Side-chain requirements for a minibinder against an actinomycete glyoxalase

The site on this glyoxalase from Actinomycetes mixes aromatic and aliphatic side chains with charges of both signs. A binder must cover the nonpolar surface while providing partners for any polar groups it removes from water. All complexes described here are models, and the binding outcomes are predicted from them rather than measured.

The target sequence is: MTTLYVLDIPENTTIASVADVDPAVRVDHVGPYFRIVSDGEIVIDRRATGCRHAVWYSSVSGLSDSRITQWDKDALRVEAS

The starting minibinder, of 74 residues, is: SQKLKNKLKKILLKIFEKMIEGNYKLAKEMVEDFKDAEELVEVLQRLLKAEPPNLSEELKEKAKEIIKEYEEEQ

In silico complex, binder last:
Amino acid sequence: MTTLYVLDIPENTTIASVADVDPAVRVDHVGPYFRIVSDGEIVIDRRATGCRHAVWYSSVSGLSDSRITQWDKDALRVEAS
Amino acid sequence: SQKLKNKLKKILLKIFEKMIEGNYKLAKEMVEDFKDAEELVEVLQRLLKAEPPNLSEELKEKAKEIIKEYEEEQ
């Protein structure tokens, strides 16, 4: 099970909403964070989020039993570890 | 200044290395994607606010010092 935490601020909202388009992904809130959970891999297409550079590379606040395998101009990719 | 820009890059690289569990090649590629000191300062300020895992108090204080130095030059 893959878990990603993203600070719930207006500039990060599209990260959560883009992740949530995948039916395997669930999004809820834990304290000040979006909690993004998948039974498989989480893949977030950067272009779909519209995030500018500084937002994109500061978007991850935490991981649970997970690791980042891609984080570049194309995607943020997280898998179970 | 270029000296200050290099300081910002070095601290950002250390932070990214911690966030992605020591994948130096990926961390270096992430840092090289930033073009100017203003972008470097902004991403560092956002990371300090987000408080990603494995970010030591030493790295946080060092980043704050370098940001303050940059802001005083403005």

From the binder's first helix, F16, M19 and I20 rest against target Y57, W71 and I68, respectively. Binder M30, D33 and F34 also gather around Y57, while the third helix lies along target A54, V55 and S58 and forms salt bridges to R52 and E11. Each mutant is built from and compared with the template, the best design up to that point. All substitutions are in the binder.

Predicted binding strength for the I20S mutant is lower than for the template. Isoleucine in the first helix leans on target I68, whereas serine finds no lasting partner. Other contacts shift too, with binder F16 moving from target Y57 to W71. The small, unbranched serine may support the surrounding packing less well, and it is not kept.

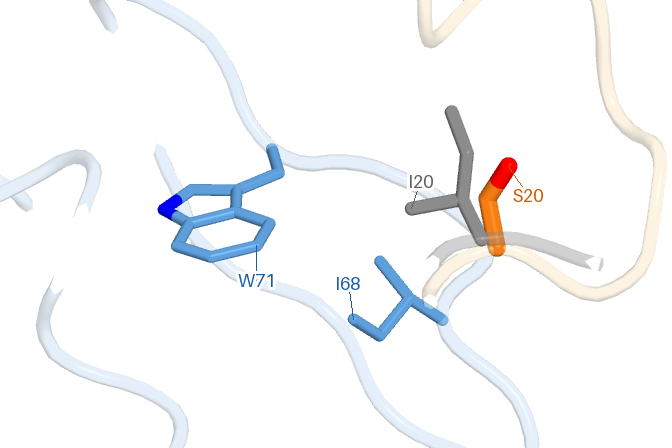
I20S near target I68 and W71, with the old side chain in gray, the new one in orange and target residues in blue. The close-ups each come from a single predicted structure, whose polar contacts are dashed; only those that persist from model to model count as bonds in the text.

If M19L+E42Q+V43D is introduced, binding is expected to weaken greatly. In the template, M19 touches target W71, E42 pairs with target R52, and V43 sits against target A54 and Y57. The mutant cannot be placed reliably on the target, so its contacts are unknown. Burying an aspartate and neutralizing a salt bridge are both plausible costs, but their effects cannot be separated.

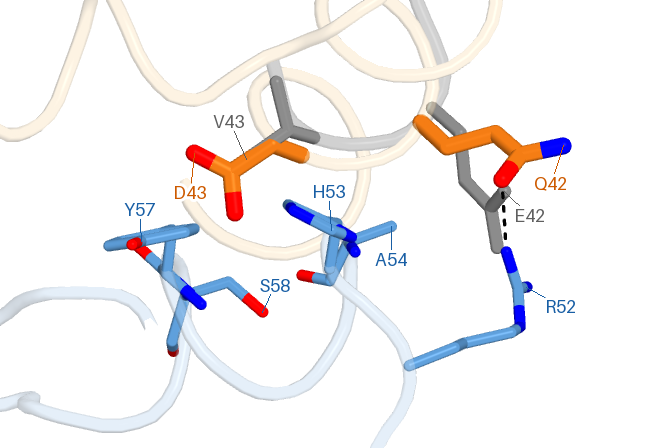
V43D and E42Q with target R52, H53, A54, Y57 and S58.

The modelled affinity of F34I+E39L+P52E, set against the template, comes out about even. Loop residue 34 gives up its contacts with target H53 and Y57, while L39 in the third helix settles against target H53 and A54, and loop residue E52 forms a hydrogen bond to target S61. These gains and losses may offset one another, and the template is unchanged.

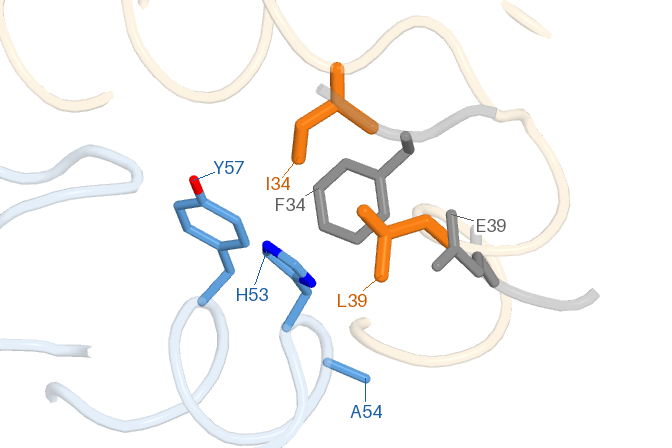
E39L and F34I with target H53, A54 and Y57.

Under E57K, the predicted affinity hardly moves. Binder position 57 lies in the fourth helix, and neither glutamate nor lysine engages the target from there, which probably explains why a charge reversal is tolerated. It is not carried forward.

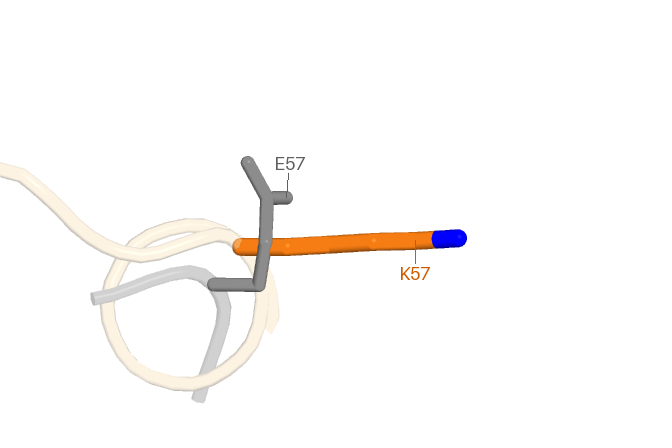
E57K, with no target residue near enough to be drawn.

Computed binding strength for R46H seems lower than for the template. The arginine, in the third helix, forms a salt bridge to target E11 and lies against A54 and V55, although it also approaches the like charge of target R52. Histidine only grazes these residues. Its short, rigid side chain apparently replaces neither the ion pair nor the nonpolar packing, and arginine stays.

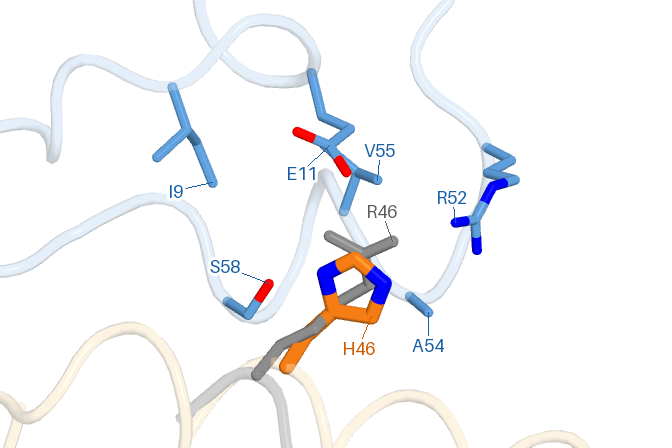
R46H with target I9, E11, R52, A54, V55 and S58.

If I20T is introduced, binding is predicted to improve. Threonine loses isoleucine's contact with target I68, just as serine does, so the contacts do not explain the gain. One possibility is that threonine preserves a useful beta-branched shape while being more comfortable in water. This mutant becomes the template.

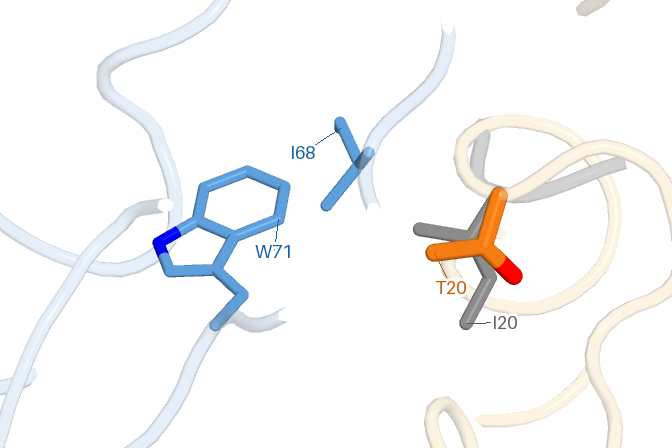
I20T with target I68 and W71.

The predicted affinity of F16L comes out far behind that of the template. Phenylalanine in the first helix meets target Y57, whereas leucine turns to W71. Binder M19 loses its own contact with W71, and D33 loses both its packing against Y57 and its backbone hydrogen bond to target H53. New contacts appear at target I68 and S61, but the larger ring seems necessary to organize the aromatic center of the interface, and it is retained.

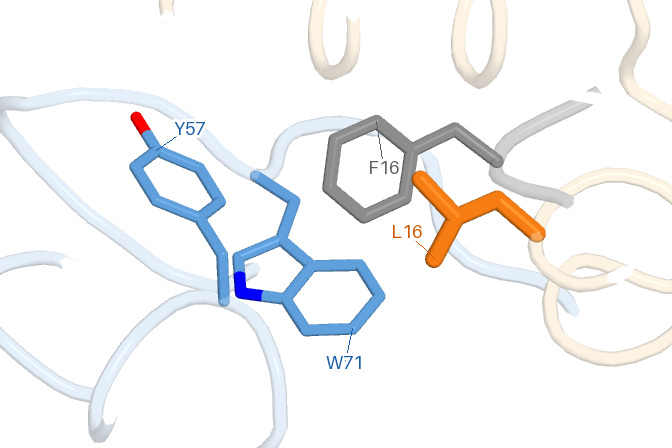
F16L with target Y57 and W71.

Under M30S+D33R+E39H, the modelled affinity moves sharply downward. In the second helix, M30 spans target Y57 and W71, while serine offers only a hydrogen bond to the W71 backbone. R33 keeps a hydrogen bond to Y57 and reaches target D72 but lacks the backbone bond to H53, and H39 makes no persistent contact. Lost nonpolar cover and the charge reversal could each contribute. The set is discarded.

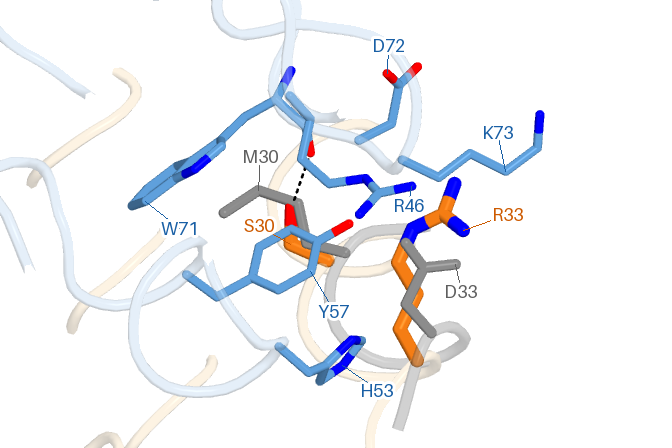
D33R and M30S with the target's R46, H53, Y57, W71, D72 and K73.

Predicted binding strength for F34L is much higher than for the template. Phenylalanine in this loop touches target H53 and Y57, and leucine keeps the Y57 contact. Elsewhere, binder M19 and T20 reach target V60 and I68, while F16, R46 and A50 give up contacts. These exchanges do not clearly account for so large a gain. Leucine may simply fit beside Y57 better than a rigid ring or the beta-branched isoleucine tried earlier. F34L joins I20T in the template.

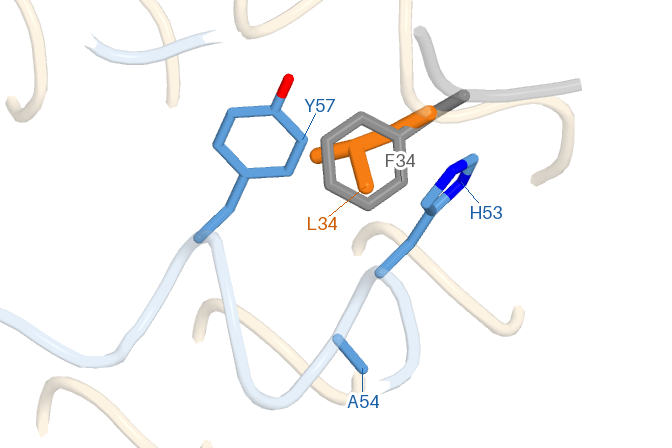
F34L with target H53, A54 and Y57.

If E39T+R46N+K49L is introduced into the third helix, binding is expected to weaken. T39 gains a contact with target A54, and L49 rests on target L7 as lysine does. N46 hydrogen-bonds to target S58 but gives up both the E11 salt bridge and the V55 contact. The resemblance to R46H points to position 46, although this mutant does not isolate it. The template stands.

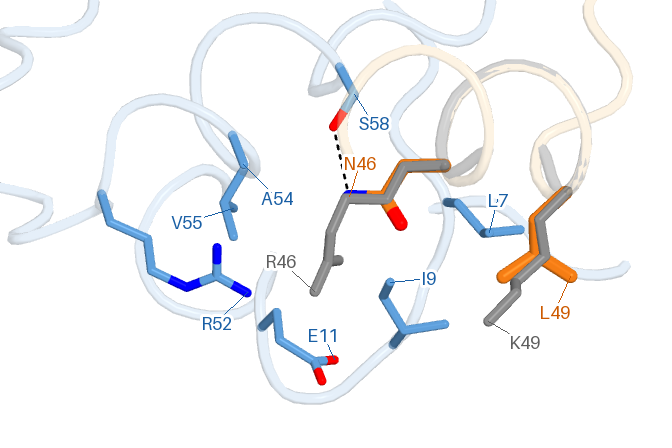
R46N and K49L with target L7, I9, E11, R52, A54, V55 and S58.

The computed affinity of E42V, set against the template, comes out far behind. Valine preserves the third helix's contact with target A54 but cannot replace glutamate's salt bridge to target R52. Binder R46 moves away from R52 and gains hydrogen bonds to target N12 and S58, evidently without making up the loss. The ion pair therefore appears important, and E42 is kept.

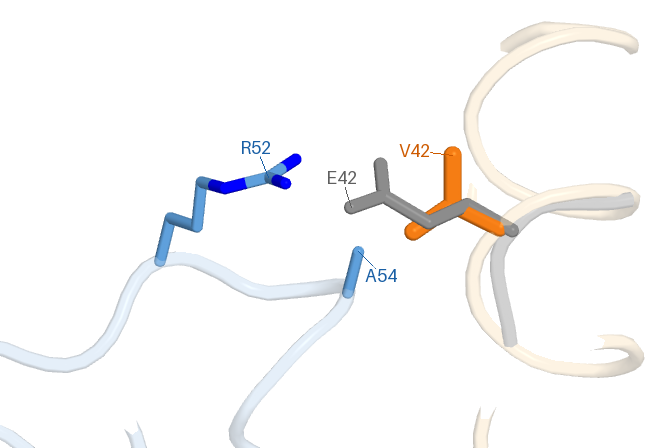
E42V with target R52 and A54.

Under D33K, the predicted affinity falls steeply. Aspartate hydrogen-bonds to target Y57 and, through its backbone, to target H53. Lysine still lies against Y57 but makes neither bond, and binder M19 and M30 lose their contacts with W71 and Y57, respectively. Together with the mutant containing D33R, this suggests that a long cation suits the position poorly, perhaps partly because target K73 is nearby. Aspartate remains.

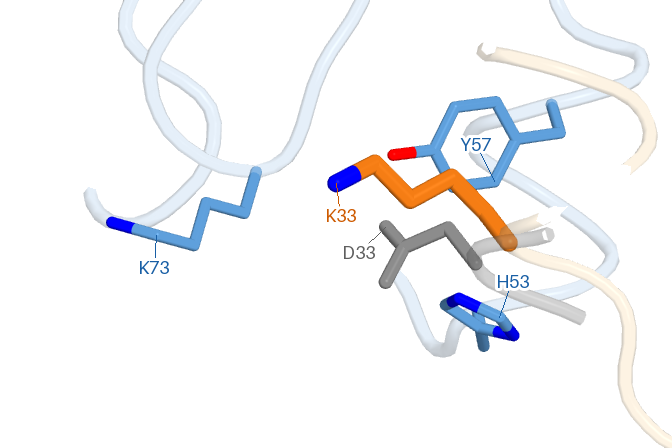
D33K with target H53, Y57 and K73.

Modelled binding strength for L26M+V43T+K49L seems higher than for the template. In the second helix, L26 touches only target Q70, whereas the longer, flexible methionine extends along strand residues I68, T69 and Q70. T43 keeps valine's contacts with target A54 and Y57, and L49 stays on target L7. Binder F16 also returns to Y57, and A50 recovers its backbone hydrogen bond to target S61. Wider coverage of the strand is a plausible explanation, but no single substitution can be credited. All three enter the template.

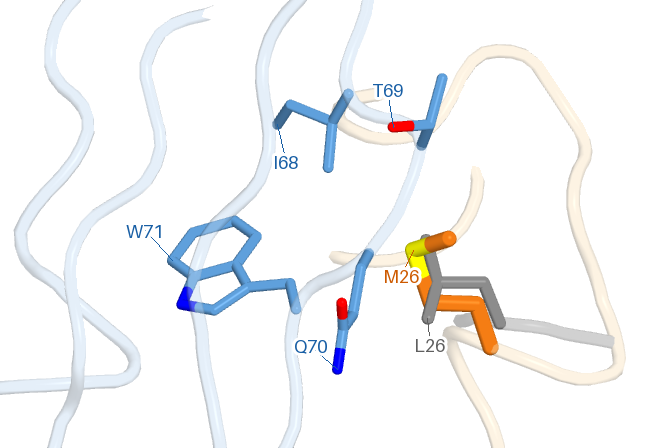
L26M with target I68, T69, Q70 and W71.

If R46L+K62Q+I66V is introduced, binding is predicted to stay about the same. L46 forfeits the salt bridge to target E11, but it covers A54 and V55 and removes a positive charge from beside target R52. Binder positions 62 and 66, in the fourth helix, remain off the interface. Nonpolar packing may thus compensate for the ion pair in a way that histidine and asparagine cannot. The set is not adopted.

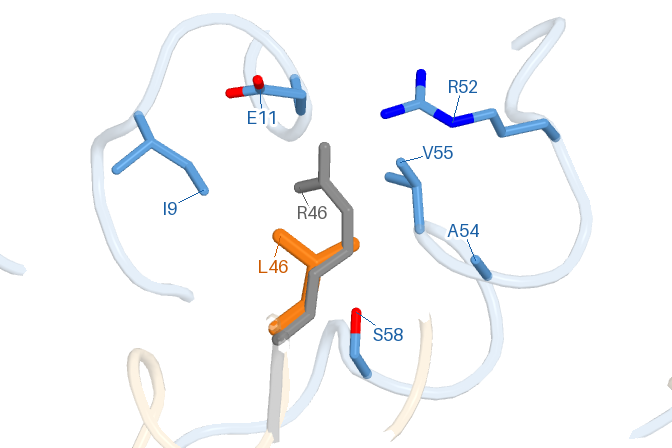
R46L with target I9, E11, R52, A54, V55 and S58.

The expected affinity of K25A+E32D+I67V comes out roughly even with the template. These positions, in the second and fourth helices, have no stable contact with the target before or after substitution. Binder E29 approaches the like charge of target D72 without evident cost, and the template is unchanged.

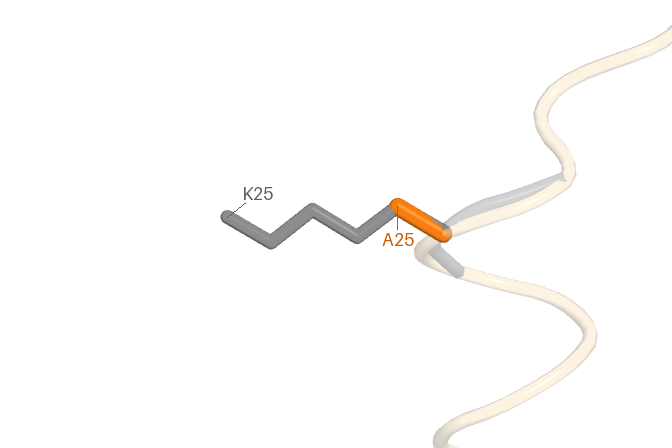
K25A, with no target residue close enough to show.

Under E21Q+M26Y+P53Q, the computed affinity moves far downward. Y26 shifts along the target strand to Q70, W71 and D72, abandoning methionine's contacts with I68 and T69. In the binder's loops, Q21 settles against target R67, and Q53 keeps proline's contact with target G62 while adding hydrogen bonds to the backbones of S61 and L63. The added contacts do not explain the decline, which may reflect a poorly accommodated ring or the loss of proline's rigidity. None of these substitutions is kept.

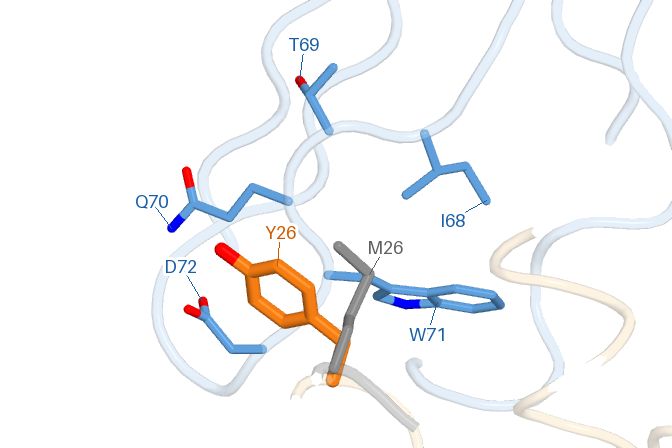
M26Y with target I68, T69, Q70, W71 and D72.

Predicted binding strength for P52M seems level with the template. Both proline and methionine merely brush target V60 and S61 from this loop. Binder R46 gains a contact with target S58 while A50 loses its hydrogen bond to S61, apparently with little net effect, and the substitution is left out.

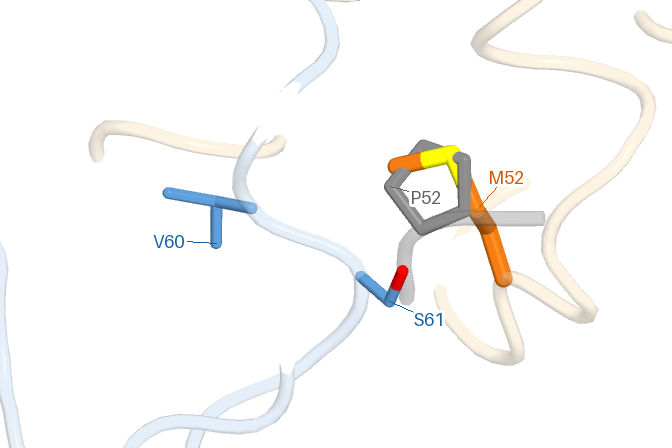
P52M with target V60 and S61.

The best design overall carries I20T+L26M+F34L+V43T+K49L. It is predicted to bind far better than the starting design, and its interface is modelled with confidence.

Its sequence is: SQKLKNKLKKILLKIFEKMTEGNYKMAKEMVEDLKDAEELVETLQRLLLAEPPNLSEELKEKAKEIIKEYEEEQ

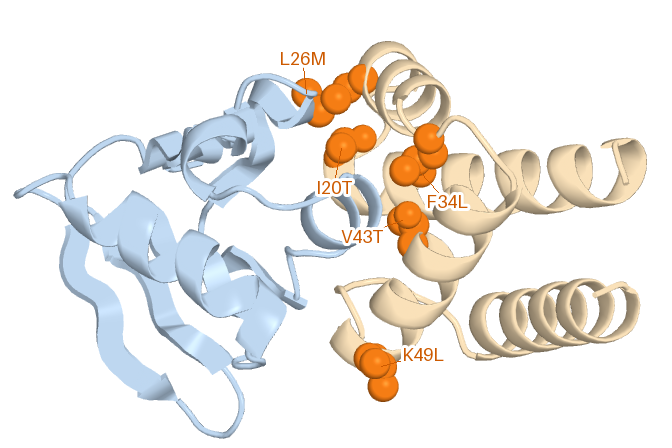
The final complex, with the target in pale blue, the binder in pale orange and the side chains that differ from the start as orange spheres.

The predictions favor a binder that surrounds target Y57 and W71 with well-fitted nonpolar side chains: phenylalanine at binder position 16, leucine at 34, and the methionines at 19 and 30, although these two are varied only in combination. They also favor two acids, D33 for hydrogen bonding to target Y57 and H53, and E42 for pairing with target R52. Binder position 46 appears to need a side chain that reaches target V55, as arginine and leucine do, while position 20 does best with threonine. Evidence from combined substitutions supports methionine at 26 along the target strand, a small uncharged residue at 43 and proline at 53.

The changes to avoid, on the same predictions, are a positive charge at binder position 33, loss of the acid at 42, leucine at 16, serine at 20, shorter polar residues at 46 and, more tentatively, aspartate at 43 or tyrosine at 26. Substitutions away from the interface offer little, and added hydrogen bonds are no assurance of stronger predicted binding when existing packing or charge pairing is given up.